# Side-chain recognition between a minibinder and an acylphosphatase

The target, acylphosphatase from Pseudovibrio stylochi: MQAERISISGRVQGVGYRYWFMTQAVRLGLRGWVKNCADGRVEAAIAGPKDACQKMIEAAYVGPRFARVSAIEKLGVINLPEACSQAKDGFQIVG

The starting minibinder, 66 residues long: MISLKELKEKILEAAKKGEKIIKVKKGEFNALKEPDDVYKILEFLADNGIDVKSLYVKDDTLYIVV

Here is the predicted structure of the unmutated complex.
């Protein structure tokens, strides 16, 4: 299953961003994952209908109350691992 | 229909008893009408030492994986 990788920069760690991202992704029916990166970014992969992915990216610019997103960059398409695809409508925190 | 506070506590109790996958059924899930209610549940669990690894929805049931 193909997913769009994205990089999220700003004040996005330590503010509940990954949990918030996961809840929005599941509500939109998306599969994939989200993680904190060592350099302070958040990285995610999202898979699903094109309109739901676009809505997820729009939501990702907002984030939860204390997040301050400065940029979102598309990193390209990847294949989701089988572990990610076992939860057919699920979304995971991987780091 | 239970309150968000009661639902949070019910979920936390299940996790403390060792349940790895906690179901929030349609009747309970419908009490979660606000967009942030699931997020508030995840924050509550994290504050109590329970990390959520994933979420999924099947047959109008929210599954919380810990």
């Amino acid at each position: 299953m193909q997913a769009e990788r994205i990089s999220i920069s700003g004040r996005v760690q330590g503010v509940g961003y990954r949990y918030w991202f996961m809840t929005q992704a599941v509500r939109l029916g998306l599969r994939g994952w989200v993680k904190n990166c060592a350099d302070g970014r958040v990285e995610a992969a999202i898979a699903g209908p094109k309109d739901a992915c676009q809505k997820m990216i729009e939501a990702a610019y907002v984030g939860p109350r204390f997040a301050r997103v400065s940029a979102i960059e598309k990193l390209g398409v990847i294949n989701l691992p089988e572990a990610c695809s076992q939860a057919k409508d699920g979304f995971q925190i991987v780091g | 229909m239970i309150s968000l506070k009661e639902l949070k506590e019910k979920i936390l109790e299940a996790a403390k008893k060792g349940e790895k996958i906690i179901k929030v059924k349609k009747g309970e899930f419908n009490a979660l009408k606000e967009p942030d209610d699931v997020y508030k549940i995840l924050e509550f669990l994290a504050d109590n030492g329970i990390d959520v690894k994933s979420l999924y929805v099947k047959d109008d049931t929210l599954y919380i994986v810990v």

The site spanned a target helix bearing Y19, W20, M22, T23, Q24, V26 and R27, the strand F91–I93, and neighboring loops. The binder faced it with its third helix (V38, Y39, L42, A46) and second strand (K53–Y56). All structures and binding effects described here were computational estimates, with no experimental test behind them.

Each mutant was built on, and compared with, the baseline, the best design up to that point.

## The helix facing target Y19

K26A+L42F+E43Q came out far behind in the prediction. Binder L42 had rested against target Y19 and T23, whereas phenylalanine reached only Y19, and the hydrogen bond from the binder's V52 backbone to Y19 disappeared. Positions 26 and 43 made no persistent contact before or after. The ring may have fitted poorly, though its effect was not isolated.

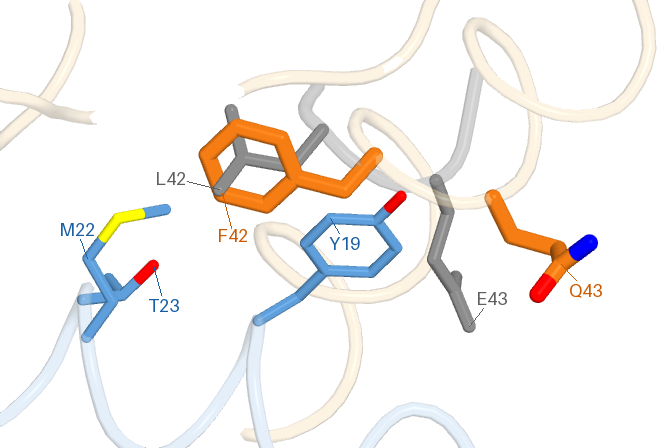
L42F and E43Q near target Y19, M22 and T23, with old side chains gray, new ones orange and target residues blue. Only one of the repeated predictions is pictured each time, with dashes for its possible hydrogen bonds; the text counts only contacts that most of the models share.

L42K+I50L+K53F was predicted to be strongly deleterious, and the complex could not be modeled reliably. It put a charge into the packing against target Y19 and T23, altered a loop residue that grazed Y19, and replaced the lysine whose backbone paired with target I93. Burying a charge is costly, making L42K one plausible cause.

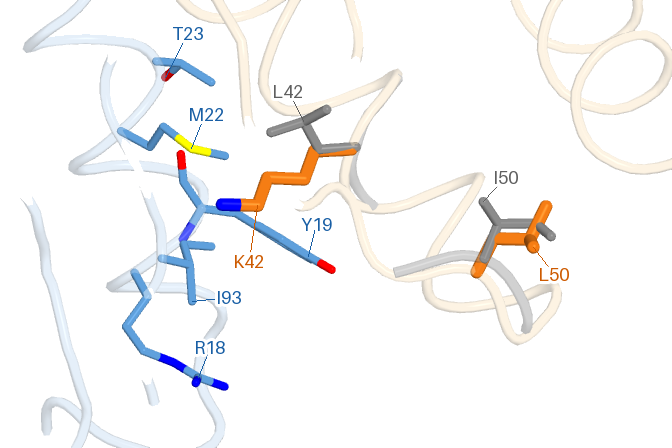
L42K and I50L overlaid on the baseline pose, near target R18, Y19, M22 and T23.

## The paired strands

S54D alone fell far behind in the prediction, leaving no dependable binding mode. The binder's serine had lain against target Q92, where a larger, charged side chain may have been hard to accommodate.

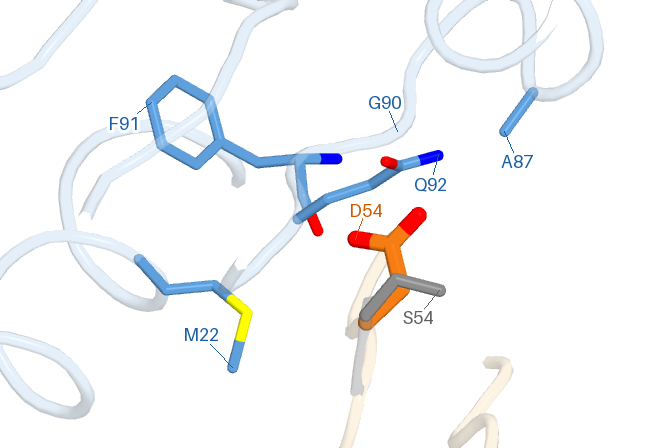
S54D overlaid on the baseline pose, beside target G90, F91 and Q92.

L55I was also predicted to be highly deleterious. Like leucine, isoleucine packed against target M22, T23 and V26 and kept the backbone hydrogen bond to F91. The contacts therefore did not explain the loss, although branching closer to the backbone might have spoiled the fit.

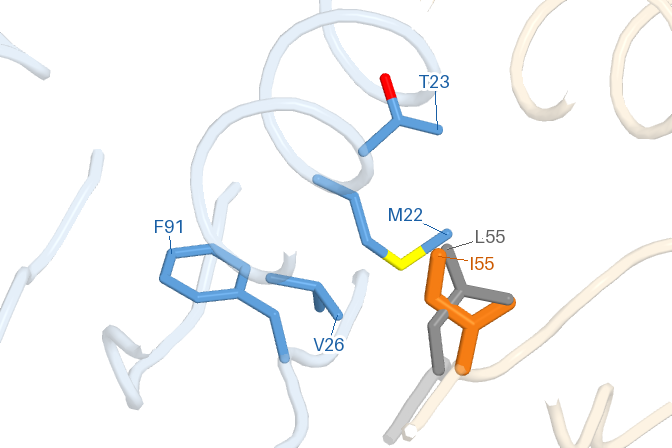
L55I among target M22, T23, V26 and F91.

L55A came out far behind, with no credible predicted pose. Alanine could offer the same backbone bond but little nonpolar surface to target M22, T23 and V26. Together, the two mutants suggested that both size and shape mattered here.

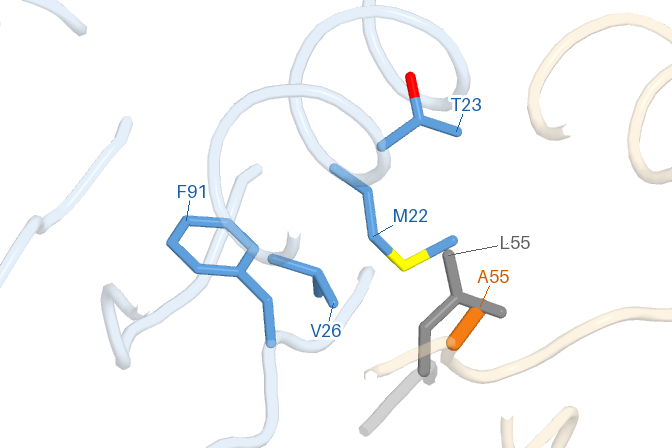
L55A overlaid on the baseline pose, facing target M22, T23, V26 and F91.

## The helix and adjoining loop

For L42V+V52F+K53D, the predicted effect was severely deleterious, and the binder's placement became uncertain. The mutations shortened a side chain touching target Y19 and T23, enlarged the loop residue whose backbone bonded to Y19, and reversed the charge beside I93. This mutant could not separate their effects.

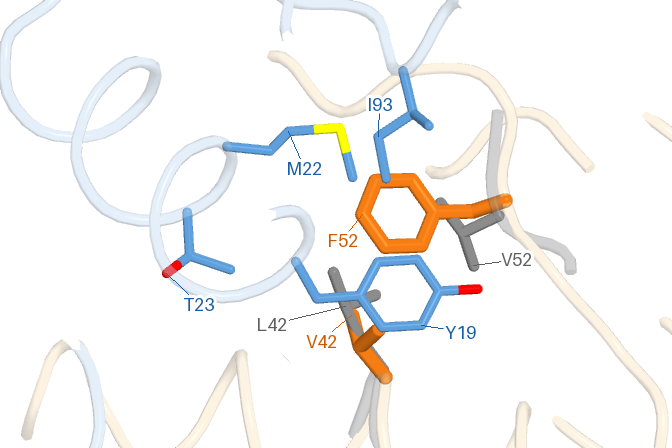
V52F and L42V overlaid on the baseline pose, with target Y19, M22, T23 and I93.

Y39W+L42T+K53R likewise ended far behind in the prediction, without a trustworthy pose. Binder Y39 had nestled against target Y19, W20 and P64. A bulkier ring there, or a hydroxyl in the packing at 42, might have been unsuitable. Arginine preserved the charge at 53 but could not be cleared of blame.

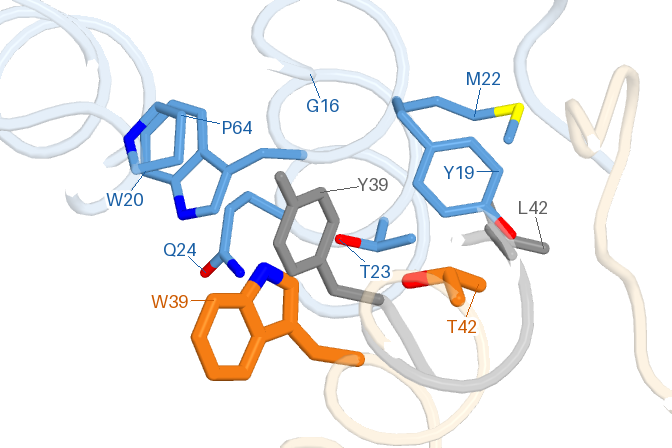
Y39W and L42T near target Y19, W20, T23 and P64.

## The strand's far end

Y56W was predicted to be deleterious, though less severely. The binder's tyrosine had touched target A87, while tryptophan lay against D89 and G90. An aspartate and a glycine probably offered the larger ring little hydrophobic surface in exchange.

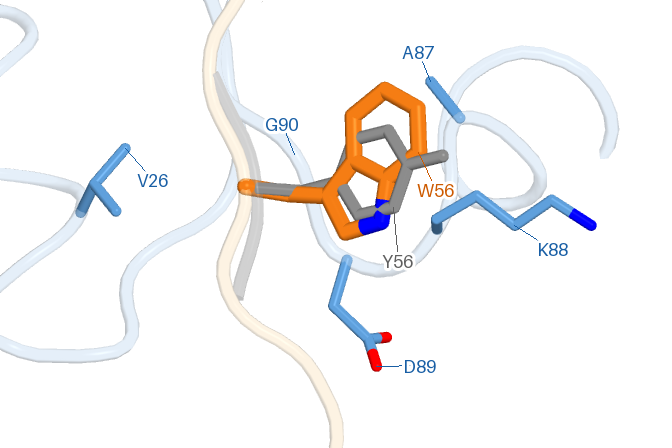
Y56W beside the target loop from A87 to G90.

## Packing around target Y19 and M22

I2M+L42V+E43K came out ahead in the prediction and became the baseline. Binder V42 retained leucine's contacts with target Y19 and T23, while positions 2 and 43 still had no lasting contact. Binder Y39 gained packing against T23, and V52 traded its backbone bond to Y19 for packing against M22. The smaller valine may have let the surfaces settle together, but the credit belonged to the combination. The result also showed that valine at 42 could be tolerated.

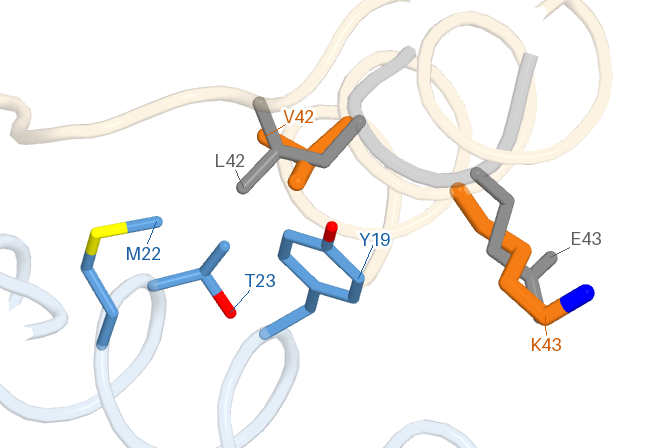
L42V and E43K near target Y19, M22 and T23.

A14S+D51K+L55Y was predicted to be strongly deleterious and yielded no reliable complex. Binder A14 had no steady contact, but D51 had hydrogen-bonded to target Y19, and lysine could not act as an acceptor in its place. Tyrosine may also have overfilled the leucine's space against target M22, T23 and V26.

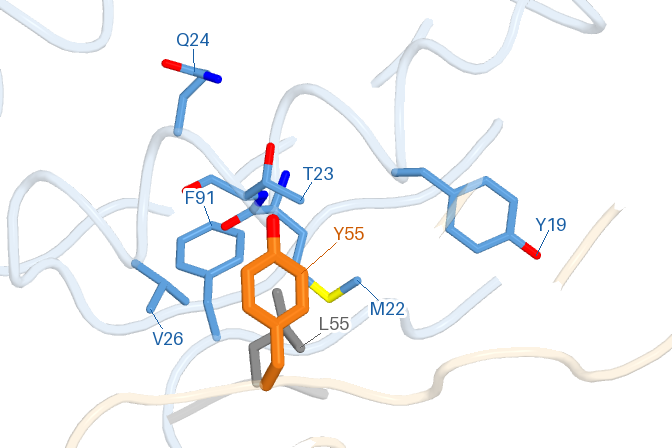
L55Y overlaid on the baseline pose, among target M22, T23, V26 and F91.

Y39M by itself landed far behind in the prediction, with the binding mode unresolved. The binder's tyrosine now spanned target Y19, W20, T23 and P64. Flexible methionine probably could not replace a flat ring against these aromatic and proline surfaces.

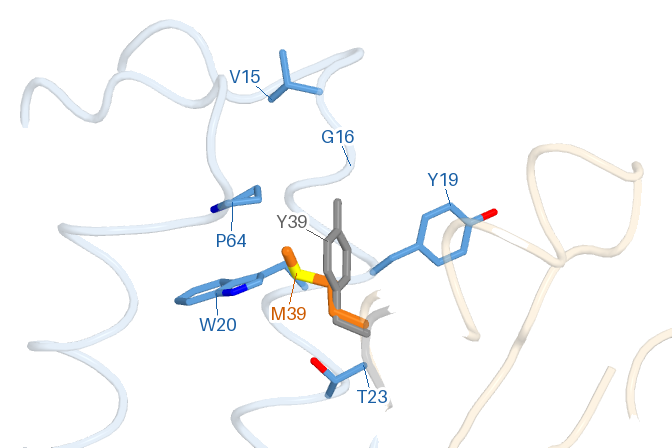
Y39M overlaid on the baseline pose, near target Y19, W20, T23 and P64.

V42G+D51N+V57F proved heavily deleterious in the prediction, again lacking a convincing pose. Glycine removed the side chain facing target Y19 and T23, and tends to destabilize helices. Asparagine neutralized Y19's hydrogen-bond partner, and phenylalanine added bulk where valine had only brushed target V26. Any of these could have contributed.

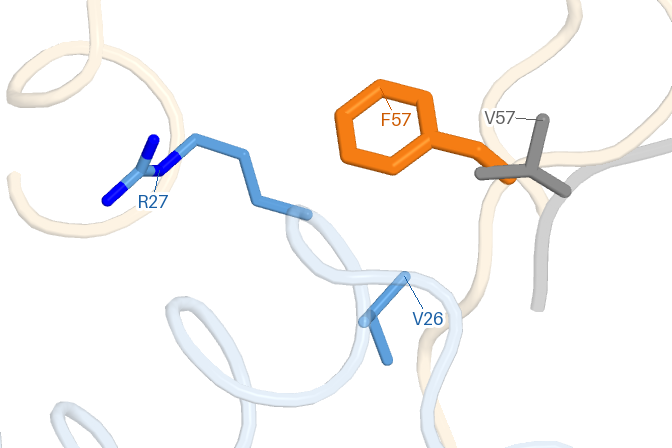
V57F overlaid on the baseline pose, near target V26 and R27.

## The binder's second helix

F29R came out ahead in the prediction and was carried into the baseline. Neither side chain made sustained contact with the target. Elsewhere, binder D36 gained a hydrogen bond to target Q24, and Y56 lost its packing against target K88. The benefit thus appeared indirect, perhaps through a small adjustment of the binder's helices.

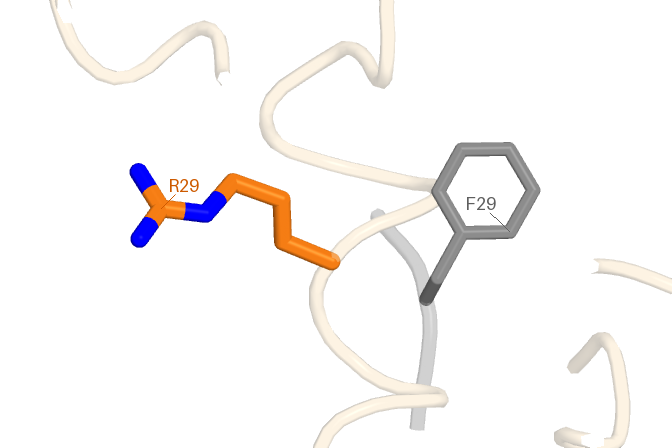
F29R, with the earlier binder overlaid on the new pose and no target residue near enough to draw.

## The loop and strand from 52 to 57

E9K+V52F+L55Y was predicted to be sharply deleterious, with no well-defined pose. Binder E9 had no persistent target contact, but V52 and L55 both packed against target M22. Aromatic rings at both positions may have crowded that residue, though neither mutation was tested alone.

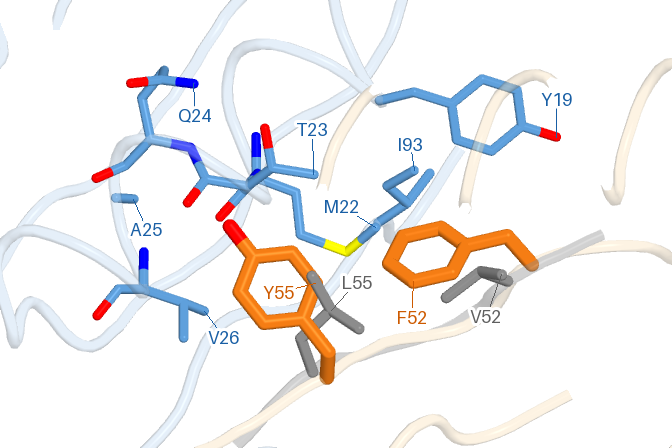
L55Y and V52F overlaid on the baseline pose, with target Y19, M22, T23, V26 and I93.

V52I+S54N+V57L fell far behind in the prediction and could not be placed with confidence. Each mutation modestly enlarged a binder side chain: at 52 against target M22, at 54 against Q92, and at 57 on the fringe of V26 and D89. This stretch may have had little room to spare.

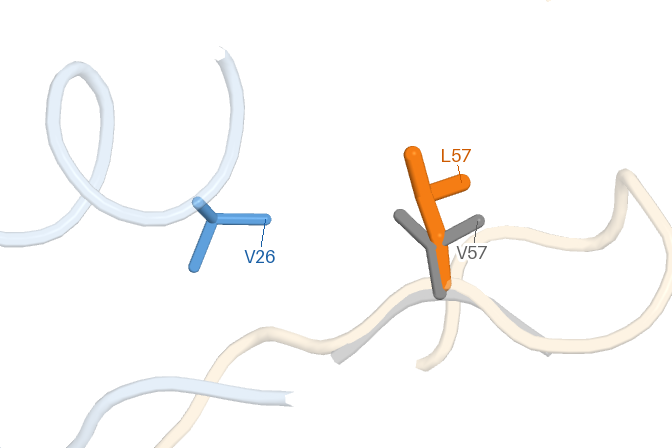
V57L overlaid on the baseline pose, beside target V26.

K53D was predicted to be strongly deleterious on its own, giving no dependable complex. Binder K53 bonded to target I93 through its backbone, so no lost side-chain contact explained the result. Charge reversal or aspartate's poor strand propensity might have disturbed the pairing.

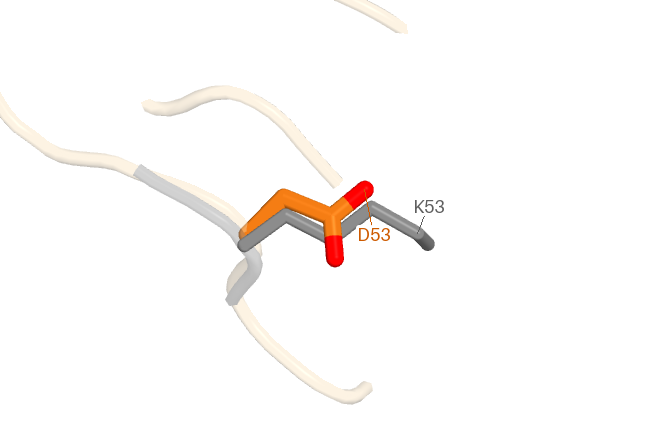
K53D overlaid on the baseline pose, with no target residue near enough to draw.

K53E also came out far behind in the prediction. The modeled binder shifted, and position 53 lost its backbone bond to target I93. Glutamate suits strands better than aspartate does, so the change from positive to negative charge was the likelier shared cause.

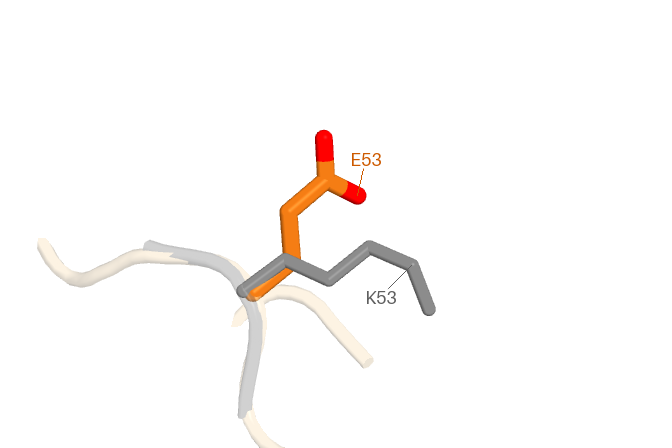
K53E, with the earlier binder overlaid on the new pose and no target residue near enough to draw.

## The assembled interface

The best design carried I2M+F29R+L42V+E43K. It came out far ahead of the starting binder in the prediction, with a confidently modeled interface.

Its sequence: MMSLKELKEKILEAAKKGEKIIKVKKGERNALKEPDDVYKIVKFLADNGIDVKSLYVKDDTLYIVV

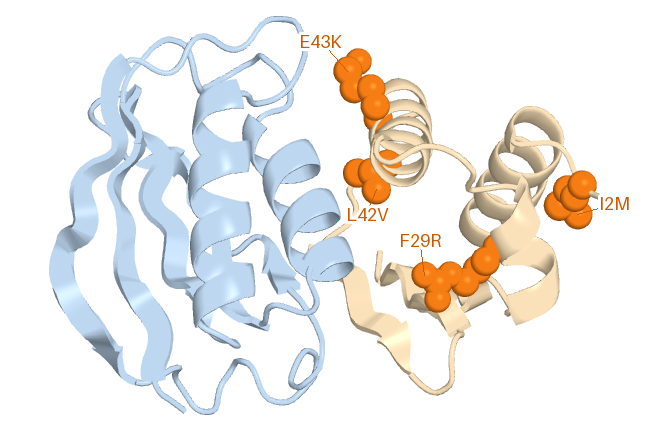
The final complex, with the target pale blue, the binder pale orange and side chains differing from the start as orange spheres.

Against the target helix, the predictions favored tyrosine at binder position 39, spanning Y19, W20, T23 and P64, and compact nonpolar residues at 38, 42 and 46, covering Y19 and T23. Around this core, binder D36 hydrogen-bonded to target W20 and Q24, D51 bonded to Y19, and P35 rested on R27.

Along the binder's loop and strand, they favored valine at 52 against target M22, serine at 54 against Q92, and specifically leucine at 55 against M22, T23 and V26. The backbones of binder K53 and L55 paired with target I93 and F91. Away from the contact surface, arginine was preferred to phenylalanine at 29.

The predictions argued against acidic residues at binder positions 53 and 54, methionine at 39, isoleucine or alanine at 55, and tryptophan at 56. Extra bulk at 42, 52, 55 or 57, and lysine, threonine or glycine at 42, also looked unfavorable, although that evidence came only from combined mutations.